Designing a minibinder against a peptidase S24/S26A/S26B/S26C domain-containing protein

The target is a peptidase S24/S26A/S26B/S26C domain-containing protein from unclassified Oscillospiraceae.

Target sequence: MVKAIPTDEYFSLVREQLSVQGKAFVRVTGNSMQPLLYHLRDGAVIVPPAKIRVGDIVLYDRQNGRFALHRVIWKGKTSFKMAGDNQYYIDKNLNYDQIVGVVSEIERKGKRISCNSFGLRLYSFWVIVITGPRIFIHKAAAKIKSIMFHSGGKAKKGDQ

Starting binder: EEIKAEFLIYDPDYGDEYILSIRIDPKKRKVYVKAYLMEGPGGGVYPFSLKKSKNEKLKEKIKKFVEKVIKVLKKHGYLPEDAEYEIEFL

Predicted structure:
Amino acid sequence: MVKAIPTDEYFSLVREQLSVQGKAFVRVTGNSMQPLLYHLRDGAVIVPPAKIRVGDIVLYDRQNGRFALHRVIWKGKTSFKMAGDNQYYIDKNLNYDQIVGVVSEIERKGKRISCNSFGLRLYSFWVIVITGPRIFIHKAAAKIKSIMFHSGGKAKKGDQ
Amino acid sequence: EEIKAEFLIYDPDYGDEYILSIRIDPKKRKVYVKAYLMEGPGGGVYPFSLKKSKNEKLKEKIKKFVEKVIKVLKKHGYLPEDAEYEIEFL
Repeated sequence: MVKAIPTDEYFSLVREQLSVQGKAFVRVTGNSMQPLLYHLRDGAVIVPPAKIRVGDIVLYDRQNGRFALHRVIWKGKTSFKMAGDNQYYIDKNLNYDQIVGVVSEIERKGKRISCNSFGLRLYSFWVIVITGPRIFIHKAAAKIKSIMFHSGGKAKKGDQ
Repeated sequence: EEIKAEFLIYDPDYGDEYILSIRIDPKKRKVYVKAYLMEGPGGGVYPFSLKKSKNEKLKEKIKKFVEKVIKVLKKHGYLPEDAEYEIEFL
């Protein structure tokens, strides 16, 4: 059985690489950045954080032993918001100081693609535009399902 | 239980960048190291043979980095402090 390096130890090495060589690589884990980035298929080249733009993908240290690789969807003077492209909630009130790095390039299906390429810039624009609507629709659908399965007069079906 | 991690290593003399795949086998006391060459933007990511490479400066840089990874894992109790690991380039 093959086990990944423990999270905190892995990212301490990533931070050191960012400091020493100005770049680091992280393998994508989890499904939150689909359909762009798939678990263990794809990876990201990150650079030290600078001025963050809406649409950037950041590696964020939650400071609870967990890290996230998500897209910046809004930025304010003292905080920002991010969301995974395949996520139905928004991470709010995030601290700029907790950004470990910004994704400059992706390794996707064995290809090296710059985040400044026209295709990825267009993709990020559309993902941001649809973030609110898709979360709203998802939550509305879940509430309608809950109401329908709790309304009287109908027998419950199997895994309703 | 094998331990796996991937990192970026670059060769500043030639500007080449590699994805380094490290796999530690504690039972065999071996560390397997595989590299993938990253071509420029729009290009591919291809296997690169460290075993056959004559770039000894790159190999030494990789060896030192792998030893650092092992040292971090020992410090935090994931590998025995007194174990020695043979690095095998693939």

All structures and outcomes here come from a prediction model, so real binding may differ.

1. The first design is A5F+I9F+G44A. In the starting binder, our baseline, A5 rests against target I5 and Y10, I9 grazes target Q17 and Q21, and G44 brushes target G110 and K111. The design comes out behind in the prediction, with no reliable placement on the target. The new rings may crowd the binder's first strand, but no single swap can be blamed.

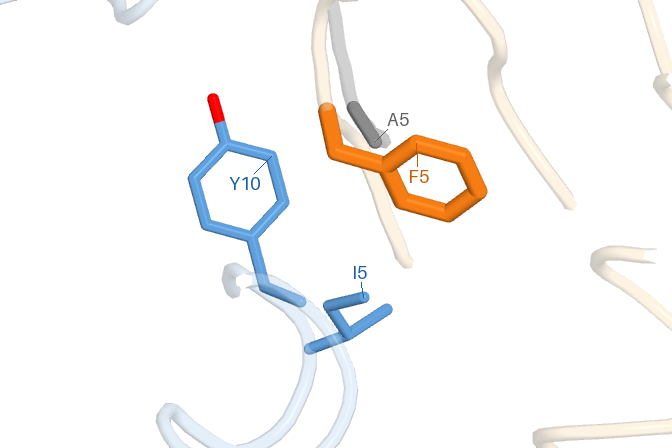
A5F beside target I5 and Y10, with the old side chain gray, the new one orange and target residues blue. The close-ups each come from a single predicted structure, whose polar contacts are dashed; only those that persist from model to model count as bonds in the text.

2. E6L replaces a first-strand glutamate that forms a salt bridge with target R27, lies against target F25 and makes a backbone hydrogen bond to target Y10. It is predicted to be damaging, and the binding mode becomes uncertain. Leucine cannot pair with arginine, so the missing charge is a likely cause.

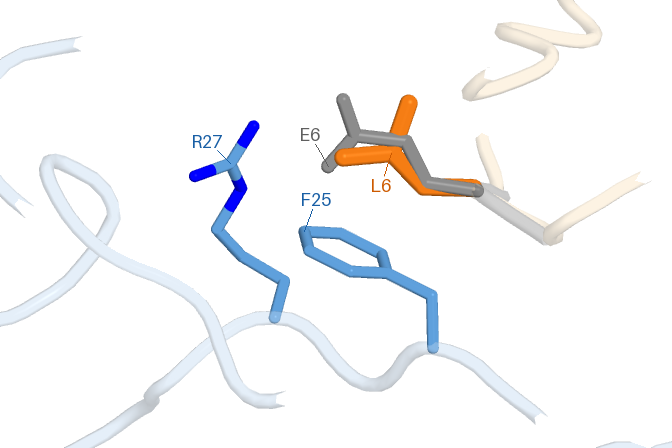
E6L with target F25 and R27.

3. Next is F7L, on the same strand, where the ring nestles among target Y10, L13 and Q17. This one falls far behind in the prediction. The model no longer settles on a complex, perhaps because leucine is too small to cover that face of the target helix.

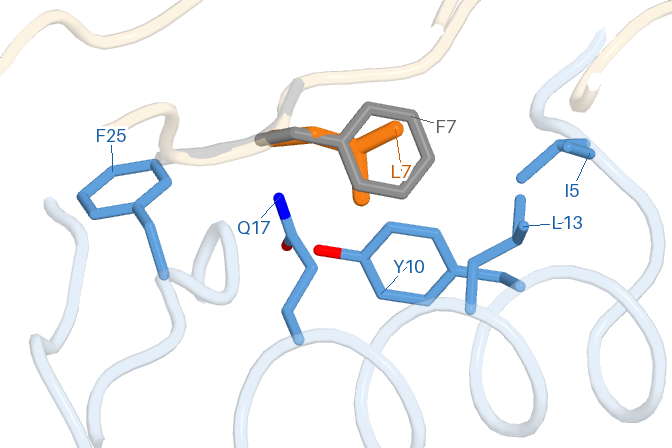
F7L with target I5, Y10, L13, Q17 and F25.

4. V45M changes a fourth-strand valine that touches target E107 and G110 and shares a backbone hydrogen bond with the latter. The swap is predicted to be tolerated, with no real gain. Methionine keeps the hydrogen bond and the E107 contact but loses the packing against G110. The backbone bond may matter more here than the exact side chain.

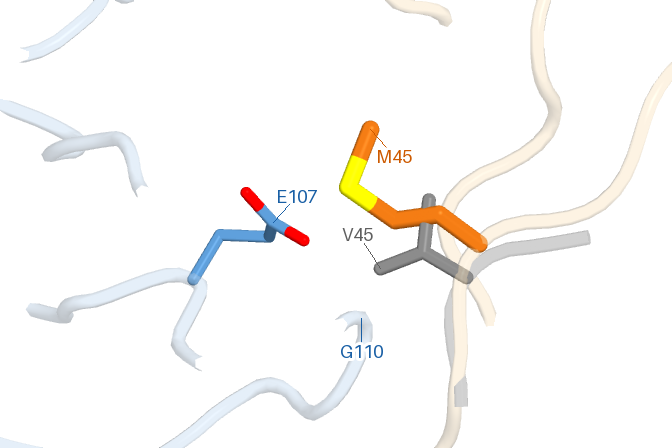
V45M with target E107 and G110.

5. F65A removes a ring on the binder's helix that leans on target Q17. The predicted damage is large, and no dependable pose emerges. That is a lot for so modest a contact, so the ring may also brace the binder's helix against its own sheet.

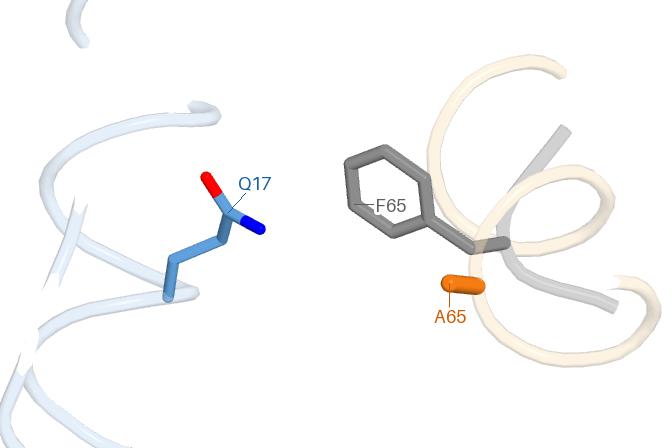
F65A with target Q17.

6. A5G deletes the first-strand methyl group that meets target I5 and Y10. It comes out far ahead in the prediction and becomes the baseline. Glycine only skims target I5, and binder L73 also eases away from that residue, so added contacts do not explain the gain. Possibly the methyl was in the way and the strand now seats better, which would fit the result of the design containing A5F.

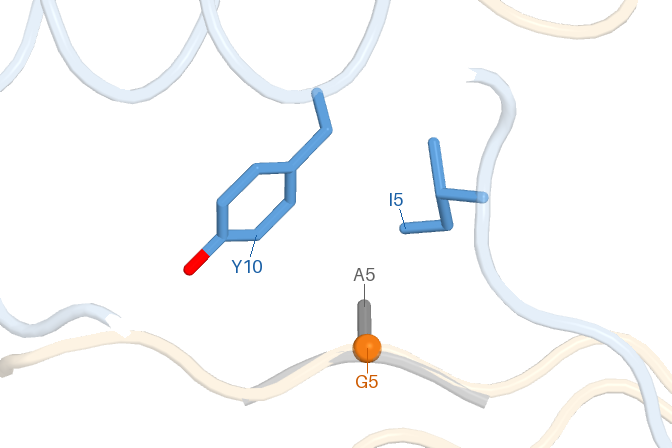
A5G with target I5 and Y10.

7. L8Y+V45Y+H76Y introduces tyrosines at three sites. Binder L8 lies over target K23, A24 and F25, with backbone hydrogen bonds to target Q17 and Q21. Binder V45 adjoins target E107 and G110, and H76, on the binder's helix, meets target E9. The combination comes out behind in the prediction. The old contacts survive, while binder Y8 adds packing with target Q21 and binder Y45 reaches target R112. The contacts therefore offer no explanation, and the swaps cannot be judged separately.

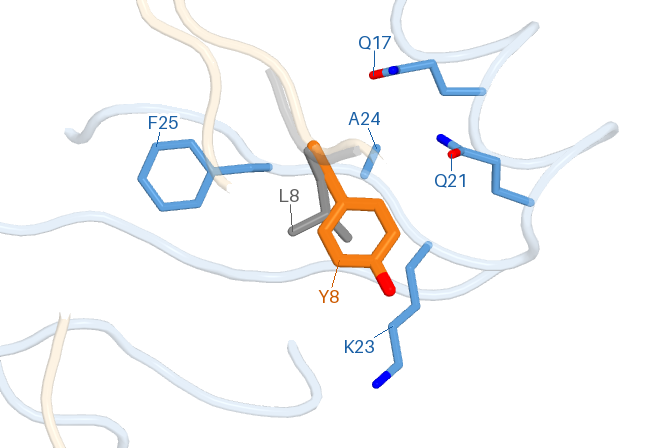
L8Y with target Q17, Q21, K23, A24 and F25.

8. E39L alters a binder loop residue whose backbone hydrogen-bonds to target R112. The prediction is essentially unchanged. Leucine makes the same bond, as one would expect of an interaction that uses the main chain.

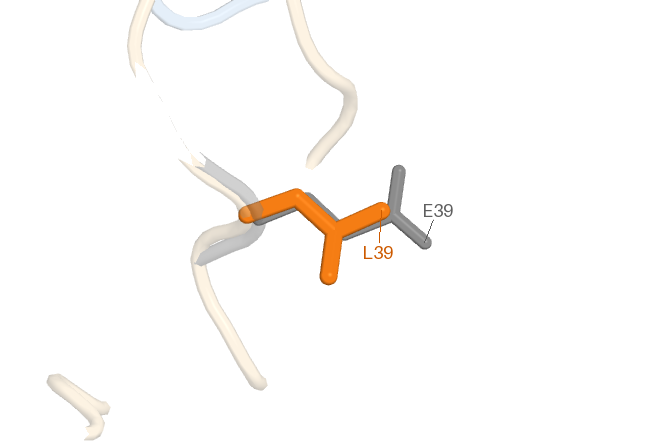
E39L, with no target residue near enough to draw.

9. F7M revisits the ring, which in the A5G baseline touches target I5 as well as Y10, L13 and Q17. It is predicted to be severely damaging, and the binder's position becomes unclear. Taken with F7L, this suggests that a greasy side chain is not enough and the site needs a broad, rigid ring.

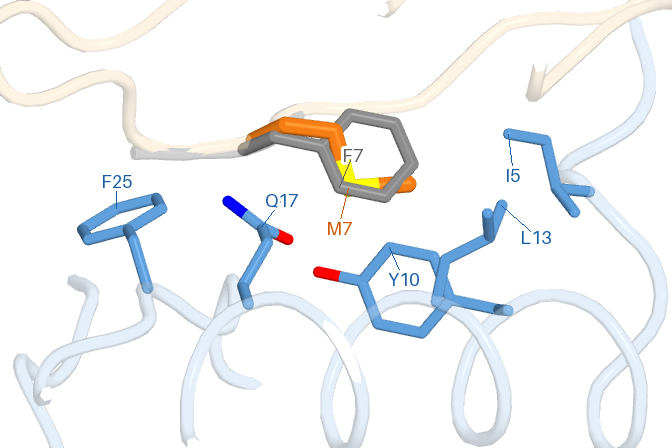
F7M with target I5, Y10, L13, Q17 and F25.

10. I3V shortens a first-strand side chain that sits against target K3 and I5. The model rates it level with the baseline. Valine gives up K3 but keeps I5, and as another beta-branched residue it probably supports the strand equally well.

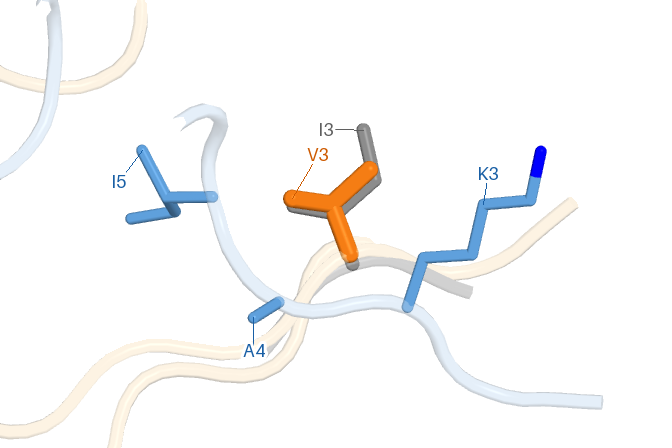
I3V with target K3, A4 and I5.

11. E17D shortens a second-strand acid that forms salt bridges with target K23 and R112 while lying near the like charge of target E105. This is predicted to be advantageous, and the baseline now carries A5G+E17D. Aspartate keeps the bridges and fits snugly against R112, though E105 remains close. Binder Y10 also gains packing and a backbone hydrogen bond with target Q21. The shorter, less flexible acid may let this region settle closer.

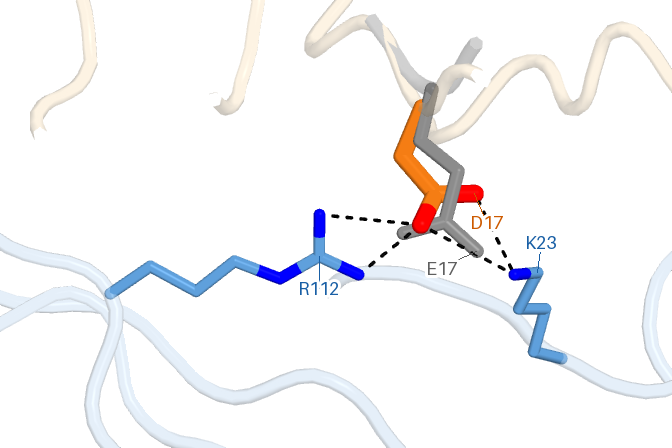
E17D with target K23 and R112.

12. G44P puts proline in place of the binder loop glycine that brushes target G110 and K111. It is predicted to be tolerated, but the baseline stays as it is. Proline makes only a faint contact with G110. The loop apparently does not need glycine's flexibility here.

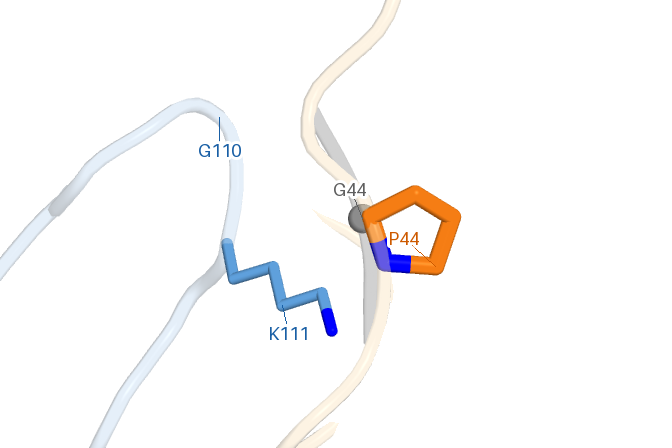
G44P with target G110 and K111.

13. In F7M+V45K+V69M, the outgoing residues are the ring among target I5, Y10, L13 and Q17, the valine beside target E107 and G110, and a helix valine touching target L13. The design lands far behind in the prediction. Binder M7 retains only target Y10 and L13. Binder K45 forms a salt bridge with target E107, but approaches the positive charge of target R27 and loses the backbone bond to target G110. Binder M69 additionally reaches target I5, while binder E6 loses its hydrogen bond to target Y10. F7M is the prime suspect given design 9, though the others may contribute.

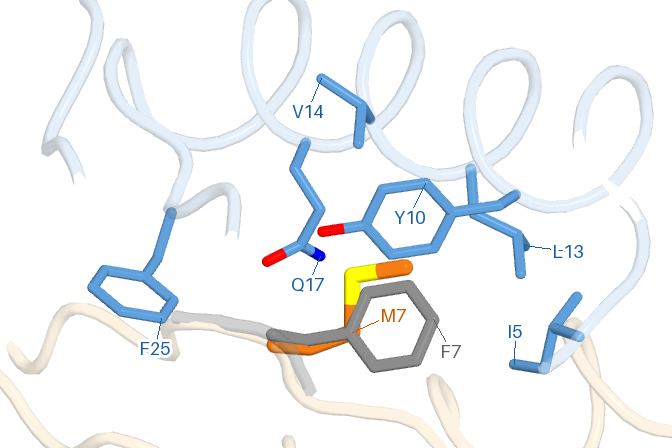
F7M with target I5, Y10, L13, V14, Q17 and F25.

14. D13E lengthens a binder loop acid that has no persistent contact with the target. The predicted effect is neutral. Glutamate stays out of contact too and keeps the same charge, so little change is unsurprising.

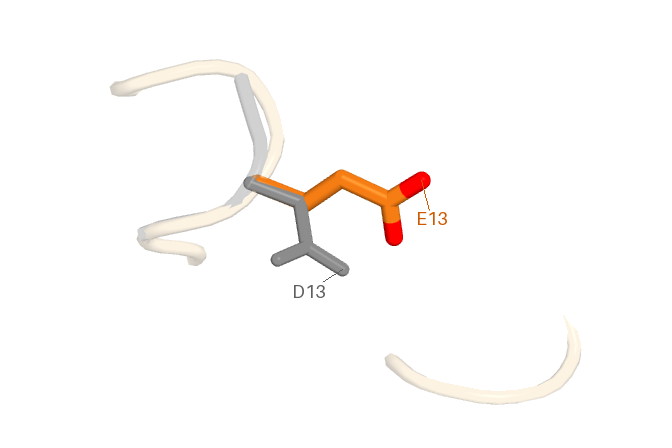
D13E, with no target residue within drawing range.

15. L73Y enlarges a residue on the binder's helix that only grazes target I5 and P6. Heavy damage is predicted, even though tyrosine presses more firmly on both. One reading is that the ring is too bulky for this corner and disturbs the neighboring strand pairing or the binder's core.

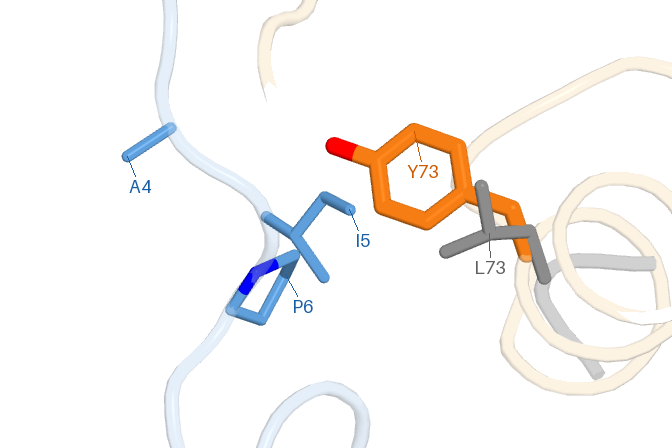
L73Y with target A4, I5 and P6.

16. G44P+Y46R+E88V combines the loop swap near target G110 and K111 with changes on the binder's fourth and fifth strands, where Y46 and E88 have no lasting target contact. It comes out ahead in the prediction, and all three swaps join the baseline. Proline still contacts the target only lightly, and R46 and V88 stay clear. However, binder I19 now reaches target E107, and binder V45 gains target K111 and R112. The benefit seems indirect, perhaps a shift in the sheet. Since G44P alone was neutral, at least one other swap is probably involved.

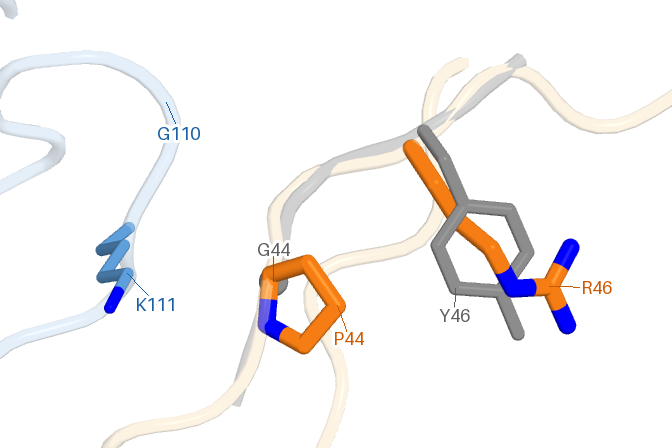
G44P+Y46R with target G110 and K111.

17. E1I changes the binder's first residue, which lies against target M1 and K3. The prediction shows a tie, so the baseline stands. Isoleucine keeps those contacts, while binder V45 loses touch with target R112. This chain end appears indifferent to the loss of charge.

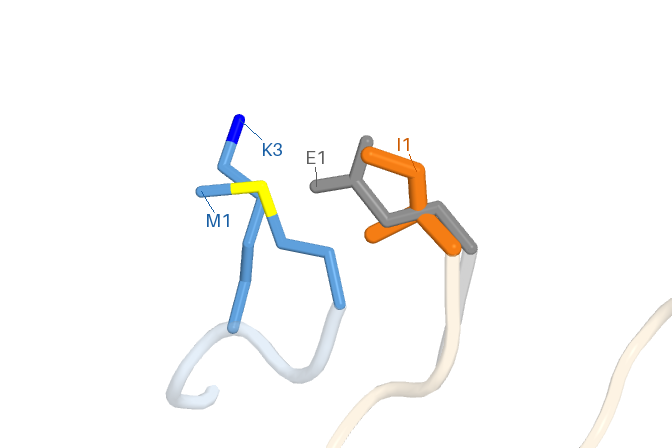
E1I with target M1 and K3.

The best design overall is design 16, carrying A5G+E17D+G44P+Y46R+E88V. It comes out far ahead of the start in the prediction, with a confidently modelled interface.

Final binder: EEIKGEFLIYDPDYGDDYILSIRIDPKKRKVYVKAYLMEGPGGPVRPFSLKKSKNEKLKEKIKKFVEKVIKVLKKHGYLPEDAEYEIVFL

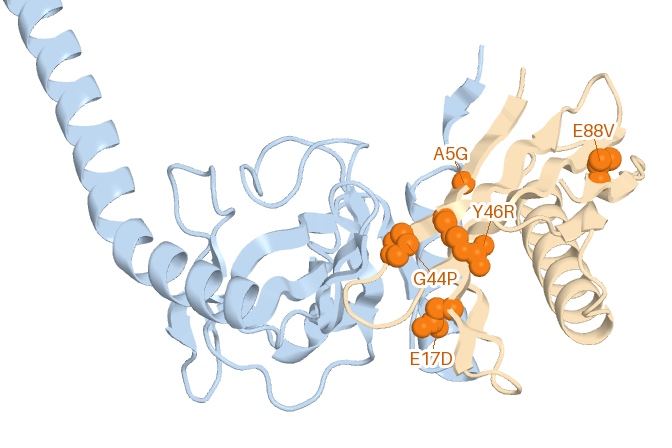
The final complex, with the target pale blue, the binder pale orange and side chains that differ from the start as orange spheres.

So what does this target want? The predictions favor a binder whose first strand pairs, through the backbones of E2 and K4, with the target's N-terminal residues. Along that strand they favor glycine at position 5, an acid at 6 facing target R27, and phenylalanine at 7 against target I5, Y10, L13 and Q17. Leucine at binder position 8 covers target K23 to F25, though it was never changed alone. On the binder's helix, keep the ring at 65 and leucine at 73.

At the other side of the interface, the predictions prefer aspartate at binder position 17, paired with target K23 and R112. Binder G42, G43 and V45 supply backbone bonds to target R112 and G110, and P44, R46 and V88 are favored as a set. Binder positions 1, 3, 13, 39 and 45 each accept the swap tried there alone. Avoid trading away the rings at 7 and 65, removing the charge at 6, or adding bulk at 73 and probably at 5. More contact does not reliably mean better predicted binding here, and the largest predicted gain comes from removing a methyl group.